# A helical minibinder against an Imm33 domain protein

The starting design is an 83-residue minibinder of three helices, set against an Imm33 domain-containing immunity protein from Micrococcales. All structures and binding outcomes here come from computer prediction, and none from an assay.

Target: MTDHLSAPTFVAHAGGAVVSRRILDGTGSIKWLLREEPAHPADSGWRFLSAIDDDEYARDPANMVALDFATVAAIEPAVFSIYHLPVGSDLQLVVENGGRHFLDNITGVELLHPAQGDDQPS

Starting design: EREWERRLRERDRDFPEARRRNRRFGEQYRRLFYEFLKREKRELVRLYRRLKRSGEASEEELREIEEEIEELEEAIEWFEENL

This is the structural model for those sequences.
Amino acid sequence: MTDHLSAPTFVAHAGGAVVSRRILDGTGSIKWLLREEPAHPADSGWRFLSAIDDDEYARDPANMVALDFATVAAIEPAVFSIYHLPVGSDLQLVVENGGRHFLDNITGVELLHPAQGDDQPS
Amino acid sequence: EREWERRLRERDRDFPEARRRNRRFGEQYRRLFYEFLKREKRELVRLYRRLKRSGEASEEELREIEEEIEELEEAIEWFEENL
């Protein structure tokens, strides 16, 4: 009985994302979420920076790691709600009292969480 | 004034300028993705061998994993040629 292995990994075809090392080691919270043009299909285009990354830190690719998107989602599950957004997306994450709120920096509109509006009507 | 509106006005001050000005970030990330894909292939090969040895996976599931490994190998080759 082995059939549980057939499930694709969540977001298995989302590709890799570039993530600040401070998010990975827990010293900086995920804050800035950008989707840039991928250089290759293995690159999802997603870039995640922490709230404490300044210009010097963000400029140096040695401070970044490429990981599959699911690894980022294990750190901050709220990113599942935005992984489908198109190239050019420019977001910030605000965490208040445990609540996760995504703000679209281009339009100025807070995004509705898809689990609240799409998958499970309540 | 709401917190969200303030954060919009502060985006340009708080957001690292390096990300906005460096349109060539994809190129500088090529080594990162090369290393990422090698890690992904290594882990997937380990999974494949475990499932094949244990008999836990169907032949179709094993074939799907083989296709993923082949895709990873093609991507790794692309990055080796374009680092």

Binder helix 2 lays Y29, L32, F33 and F36 across a surface that includes target G16, V18, M64 and A66. Helix 1 runs past target W32 and L103, and helix 3 touches target H40. Each candidate is compared with the current lead, initially this design, and all substitutions are in the binder.

## Around the rim of the interface

Can we make E3→A + Q28→F without losing binding? No, predicted binding drops. A3, on helix 1, removes a like charge near target E96, but F28, on helix 2, finds no steady partner where glutamine rested on target P61. The pose shifts, and neither substitution can be blamed alone.

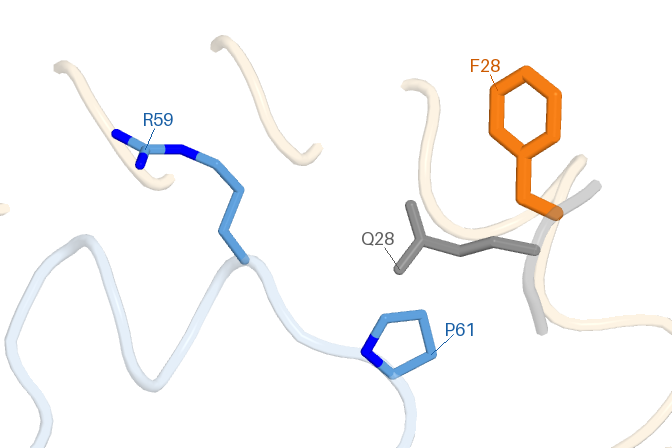
Q28→F near target R59 and P61, with the old side chain gray, the new one orange and target residues blue, as in every close-up. The close-ups each come from a single predicted structure, whose polar contacts are dashed; the text follows the consensus of the predictions, so the two can differ.

How does D14→G compare with the current lead? It is a close match in prediction. The aspartate on helix 1 lies against target W32, which glycine only grazes. In the shifted pose binder F15 reaches target A58, perhaps compensating.

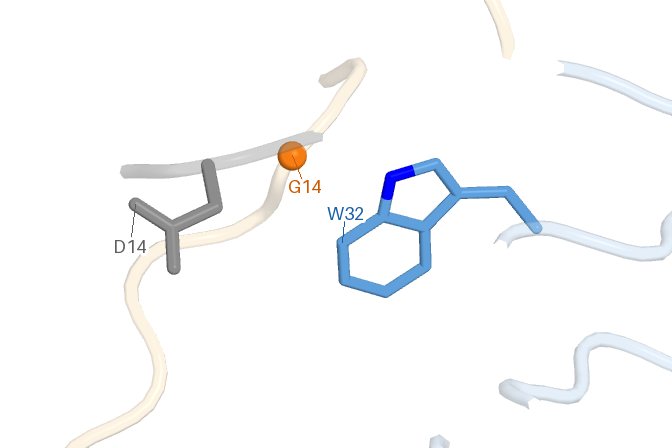
D14→G beside target W32.

What does F15→A do to affinity? It leaves the computed affinity about the same. Alanine still touches target W32, and binder R19 now joins it, so the large ring seems dispensable here.

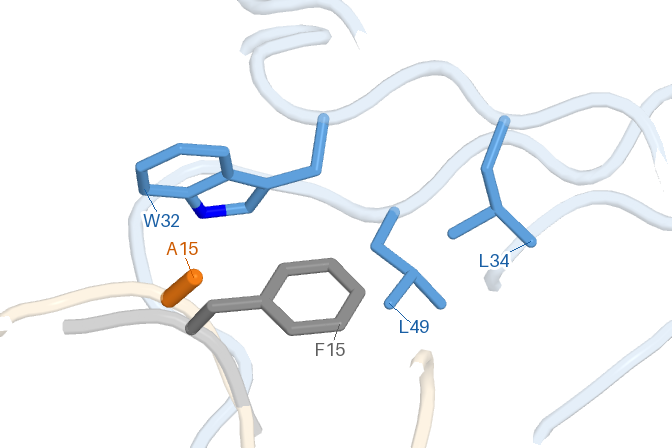
F15→A with target W32, L34 and L49.

Is L32→M + F79→L expected to increase affinity? No, a large decrease is expected. L32 covers target M64 and F79 meets target H40, but the candidate has no reliable docked position. Both replacements are hydrophobic, so shape may matter, though we cannot say at which site.

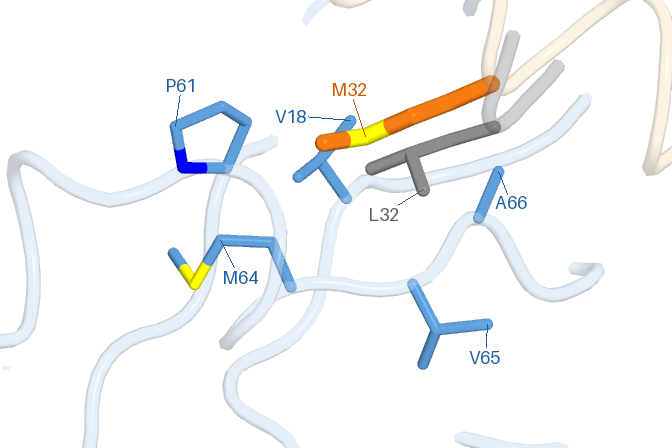
L32→M with target V18, P61, M64, V65 and A66.

Is L51→I likely to strengthen binding? No, it is predicted to be neutral. Isoleucine, far along helix 2, gives up leucine's contact with target L5, which apparently contributes little.

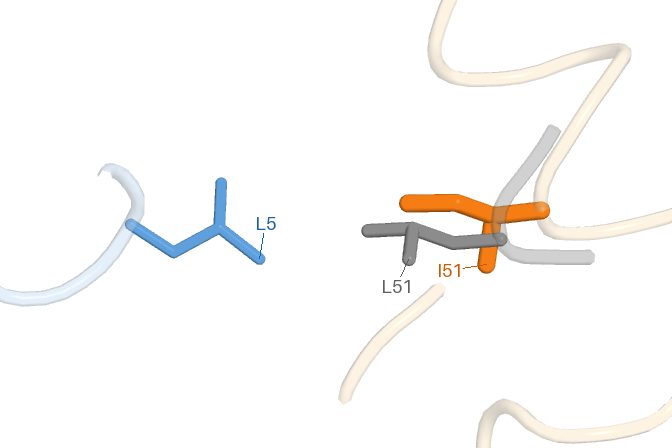
L51→I near target L5.

Can we introduce A18→E and keep binding? Yes, predicted binding holds steady. This helix 1 position trades target R59 for target D55 as the pose moves. Two acids side by side should repel, and the contacts do not explain the tolerance.

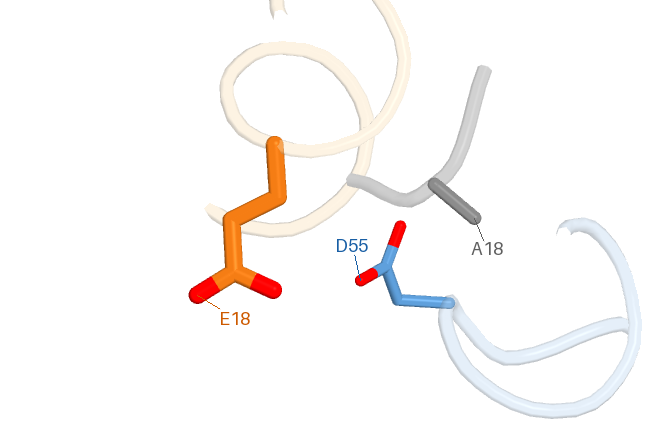
A18→E near target D55, with the old binder laid onto the new pose.

Where does E3→V + E61→Q stand against the current lead? They are about level in prediction. Valine removes the like charge near target E96 without making a lasting contact, and position 61, on helix 3, only brushes target L5 either way. Both positions look peripheral.

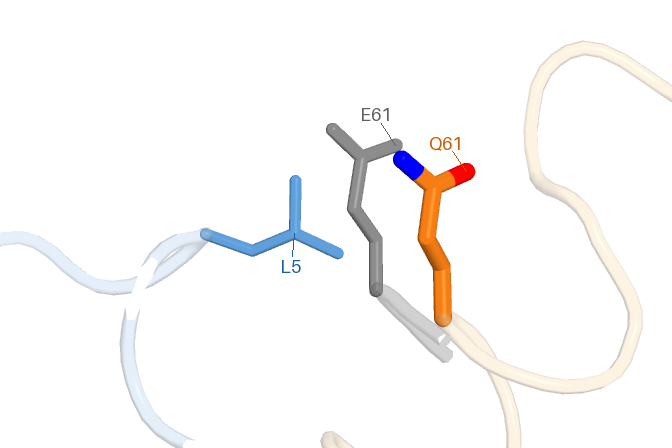
E61→Q near target L5, with the old binder laid onto the new pose.

## The middle of helix 2

What does F33→L do to affinity? It raises the predicted affinity, and this candidate becomes the current lead. Leucine keeps the ring's contacts with target G16, V18, D43 and A66, while letting go of target A42. The binder resettles: its R7 forms a salt bridge with target E96, and its F25 backbone hydrogen-bonds to target E36. A smaller hydrophobic side chain may let the helix seat better.

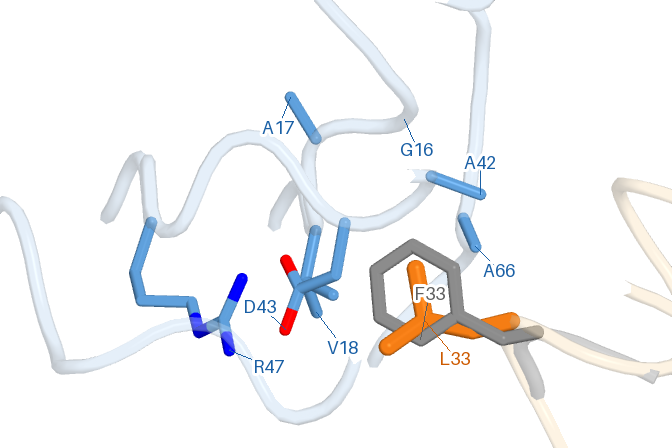
F33→L among target G16, V18, A42, D43 and A66.

Should we expect L33→F + E68→Y to increase affinity? No, a decrease is expected. The ring regains target A42, but hydrogen bonds from the binder's F25 and G26 backbone to target E36 disappear, as does one from binder Y29 to the target A58 backbone. Y68, on helix 3, holds no contact. This fits a preference for leucine at 33, although the tyrosine may contribute.

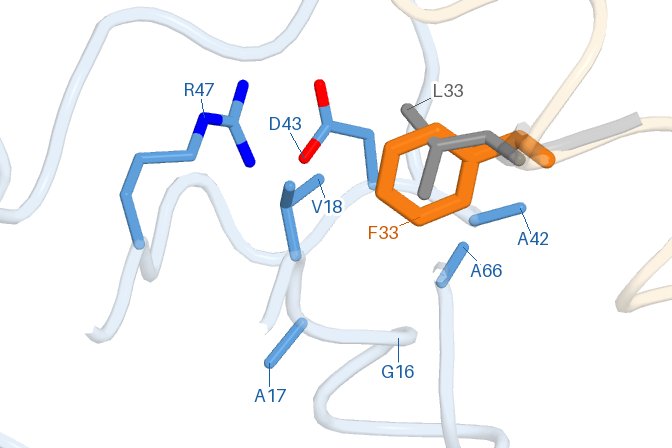
L33→F among target G16, V18, A42, D43 and A66.

Is L33→K likely to tighten binding? No, predicted binding is far weaker, with no trustworthy placement of the binder. Target D43 might seem a partner for lysine, but target G16, V18 and A66 make this a largely nonpolar site, where burying a charge is probably costly.

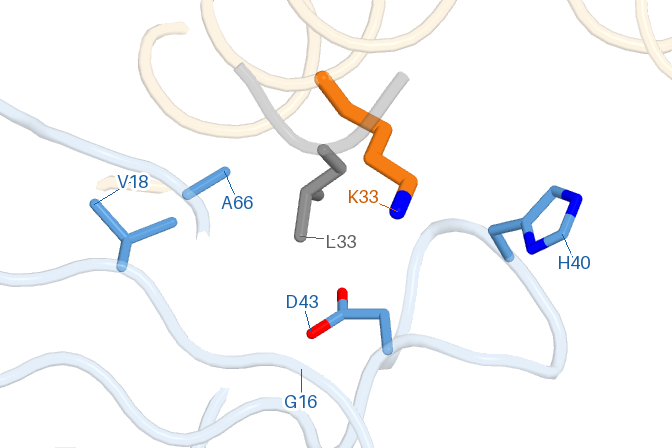
L33→K with target G16, V18, H40, D43 and A66.

## The start of helix 1 and the length of helix 2

Can we make W4→R without sacrificing binding? Yes, binding should hold steady. Tryptophan lies on target V94, E96, H101 and E110, whereas arginine finds no stable contact. The shifted pose loses the binder R7 salt bridge but gains one between binder R23 and target D90, possibly offsetting the loss.

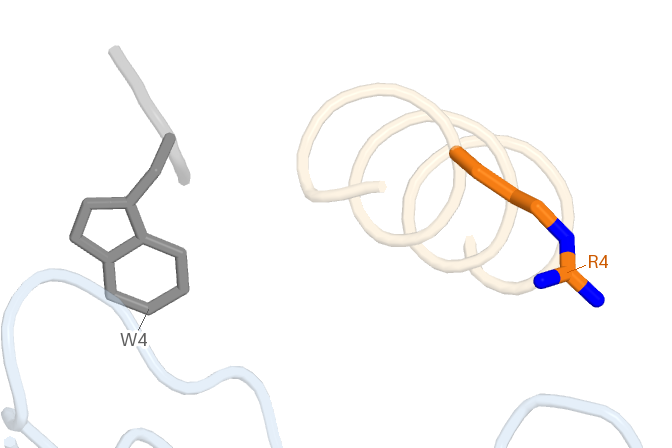
W4→R, with the old binder laid onto the new pose and no target residue close enough to draw.

How does G26→T + F79→Y compare with the current lead? It does better in prediction and becomes the new lead. Threonine, at the start of helix 2, keeps glycine's backbone hydrogen bond to target E36. It adds hydrogen bonds to target E36, R47 and the E37 backbone, and rests against target P38 and A39. Y79 stays on target H40 but leaves target A39. A small hydroxyl-bearing side chain plausibly suits this polar loop, though the two substitutions are not tested apart.

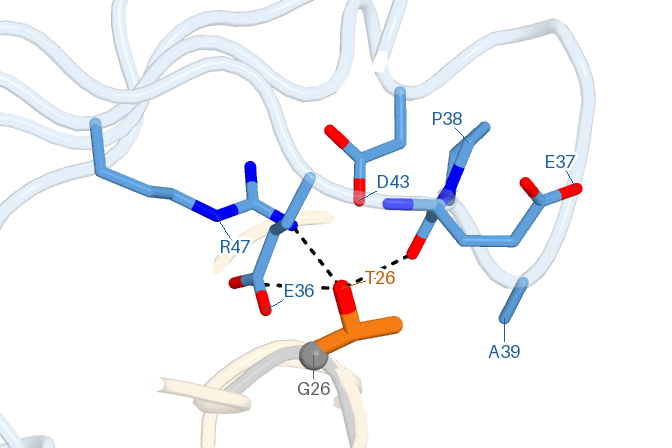
G26→T with target E36, E37, P38, A39, D43 and R47.

What does L8→M + L32→E do to affinity? It lowers the predicted affinity sharply. M8 leaves target V94, E32 no longer covers target P61 and M64, and binder Y29 and L33 also lose contacts. A charge on this hydrophobic patch is a plausible cause, but the pair does not prove it.

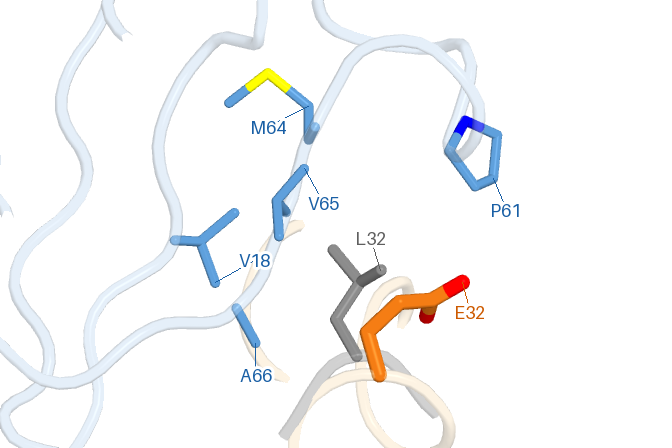
L32→E with target V18, P61, M64, V65 and A66.

Is W4→R + F36→M expected to increase affinity? No, a steep decrease is expected. R4 again makes no steady contact. M36 keeps target G16, A66 and L67 but loses target D68, and binder L32 slips off target P61. Since W4→R is neutral on the previous lead, suspicion falls on the missing ring at 36.

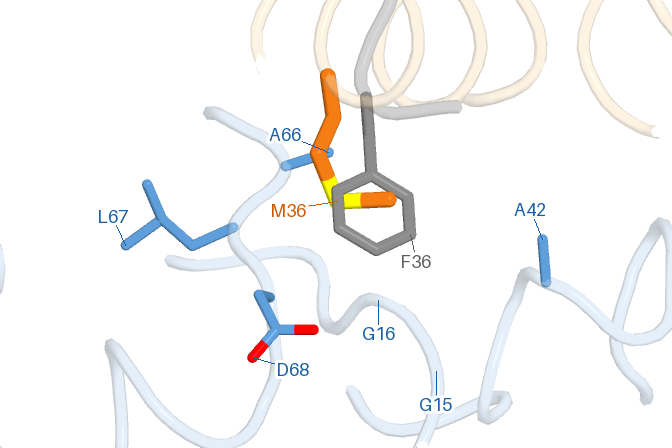
F36→M with target G16, A66, L67 and D68.

Is Y29→M + L37→M likely to strengthen binding? No, the modelled binding is much weaker. M29 still reaches target V18 and M64, but loses target R47 and the hydrogen bond to the target A58 backbone, which its side chain cannot donate. M37 keeps target A42 and adds target H40. Losing tyrosine's ring and hydroxyl is a reasonable explanation, though it is not isolated.

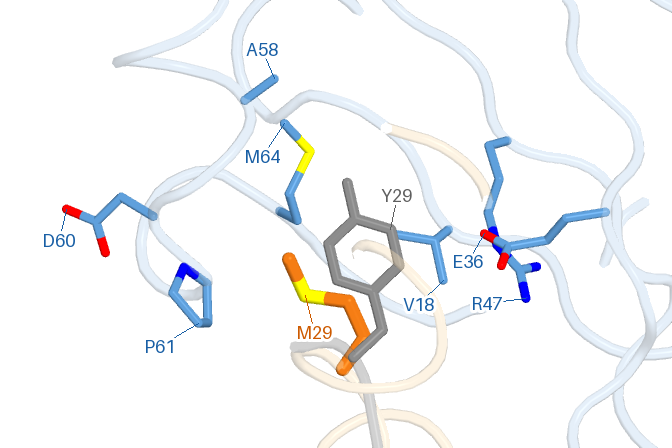
Y29→M with target V18, R47, A58, P61 and M64.

## Helix 1 and position 36

Can we try R7→Y without risking binding? Yes, predicted binding holds. In this lead neither side chain keeps a contact with the target, so there seems little to lose.

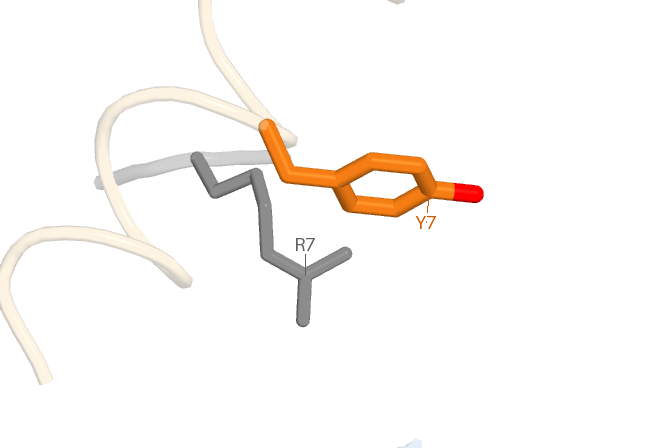
R7→Y, with the old binder laid onto the new pose and no target residue close enough to draw.

How does F36→Q measure up to the current lead? It falls far short in prediction. Phenylalanine spans target G16, A66, L67 and D68, while glutamine retains only A66. The pose shifts, and binder L33 leaves target G16. Together with the methionine candidate, this suggests that the shallow surface needs a broad, flat hydrophobic side chain.

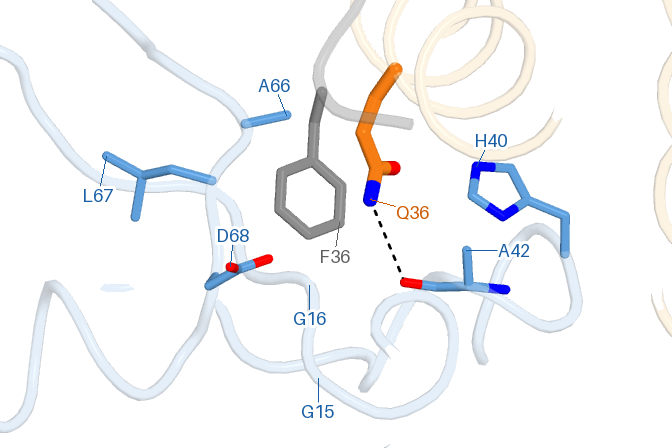
F36→Q with target G16, A66, L67 and D68.

What does D12→E do to affinity? The computed affinity is essentially unchanged. Aspartate only skims target Q92, and the longer acid finds no partner. Binder W4 leaves target H101 at no evident cost.

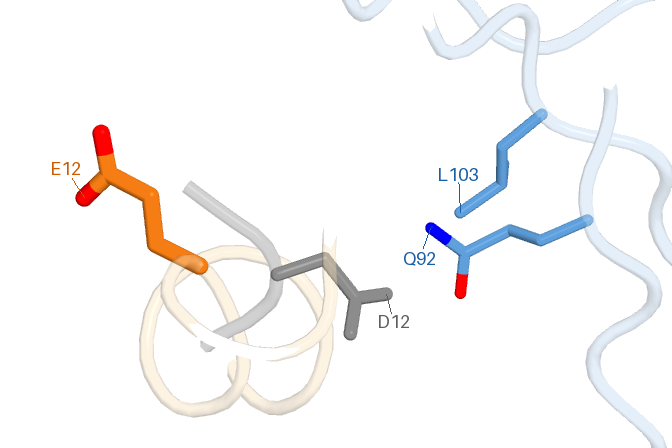
D12→E near target Q92 and L103.

Would we expect R7→Y + L8→M to increase affinity? No, little change is expected. Y7 now meets target Q92, and M8 moves from target V94 to target L103 and N105, while binder E3 approaches the like-charged target E96. This tolerance of M8 makes E32 the likelier cause of the drop with L8→M + L32→E.

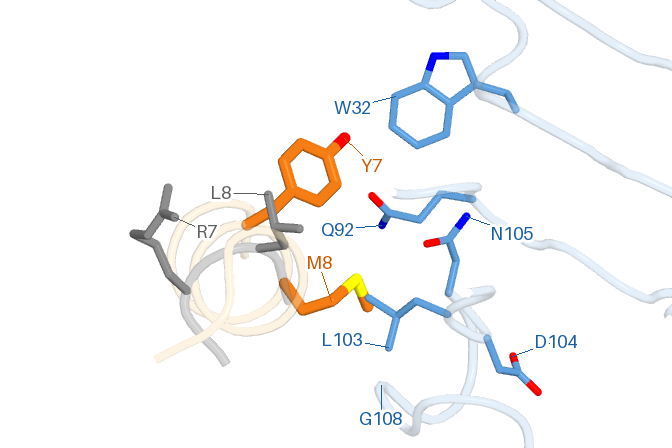
R7→Y + L8→M near target Q92, L103 and N105, with the old binder laid onto the new pose.

## What this target wants

The best design carries F33→L + G26→T + F79→Y. It is predicted to bind far better than the start, with a confidently modelled interface.

Final design: EREWERRLRERDRDFPEARRRNRRFTEQYRRLLYEFLKREKRELVRLYRRLKRSGEASEEELREIEEEIEELEEAIEWYEENL

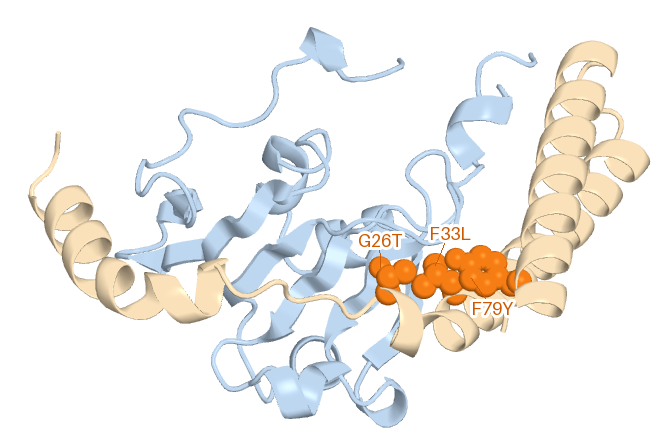
The final complex, with the target pale blue, the binder pale orange and side chains that differ from the start as orange spheres.

The predictions favor an interface carried by binder helix 2. The firmest evidence is for leucine at 33, against target G16 and A66, and phenylalanine at 36, across target G16 and A66 to D68. Paired substitutions also support threonine at 26 for hydrogen bonding around target E36 and R47, tyrosine at 29 reaching the target A58 backbone, and leucine at 32 over target P61 and M64. Binder W78 and Y79 add aromatic contact at target H40, though their individual worth is untested.

Helix 1 accepts many substitutions without predicted gain. The predictions argue against charge at 32 or 33, glutamine at 36 and, less directly, swapping the rings at 29 or 36 for flexible methionine.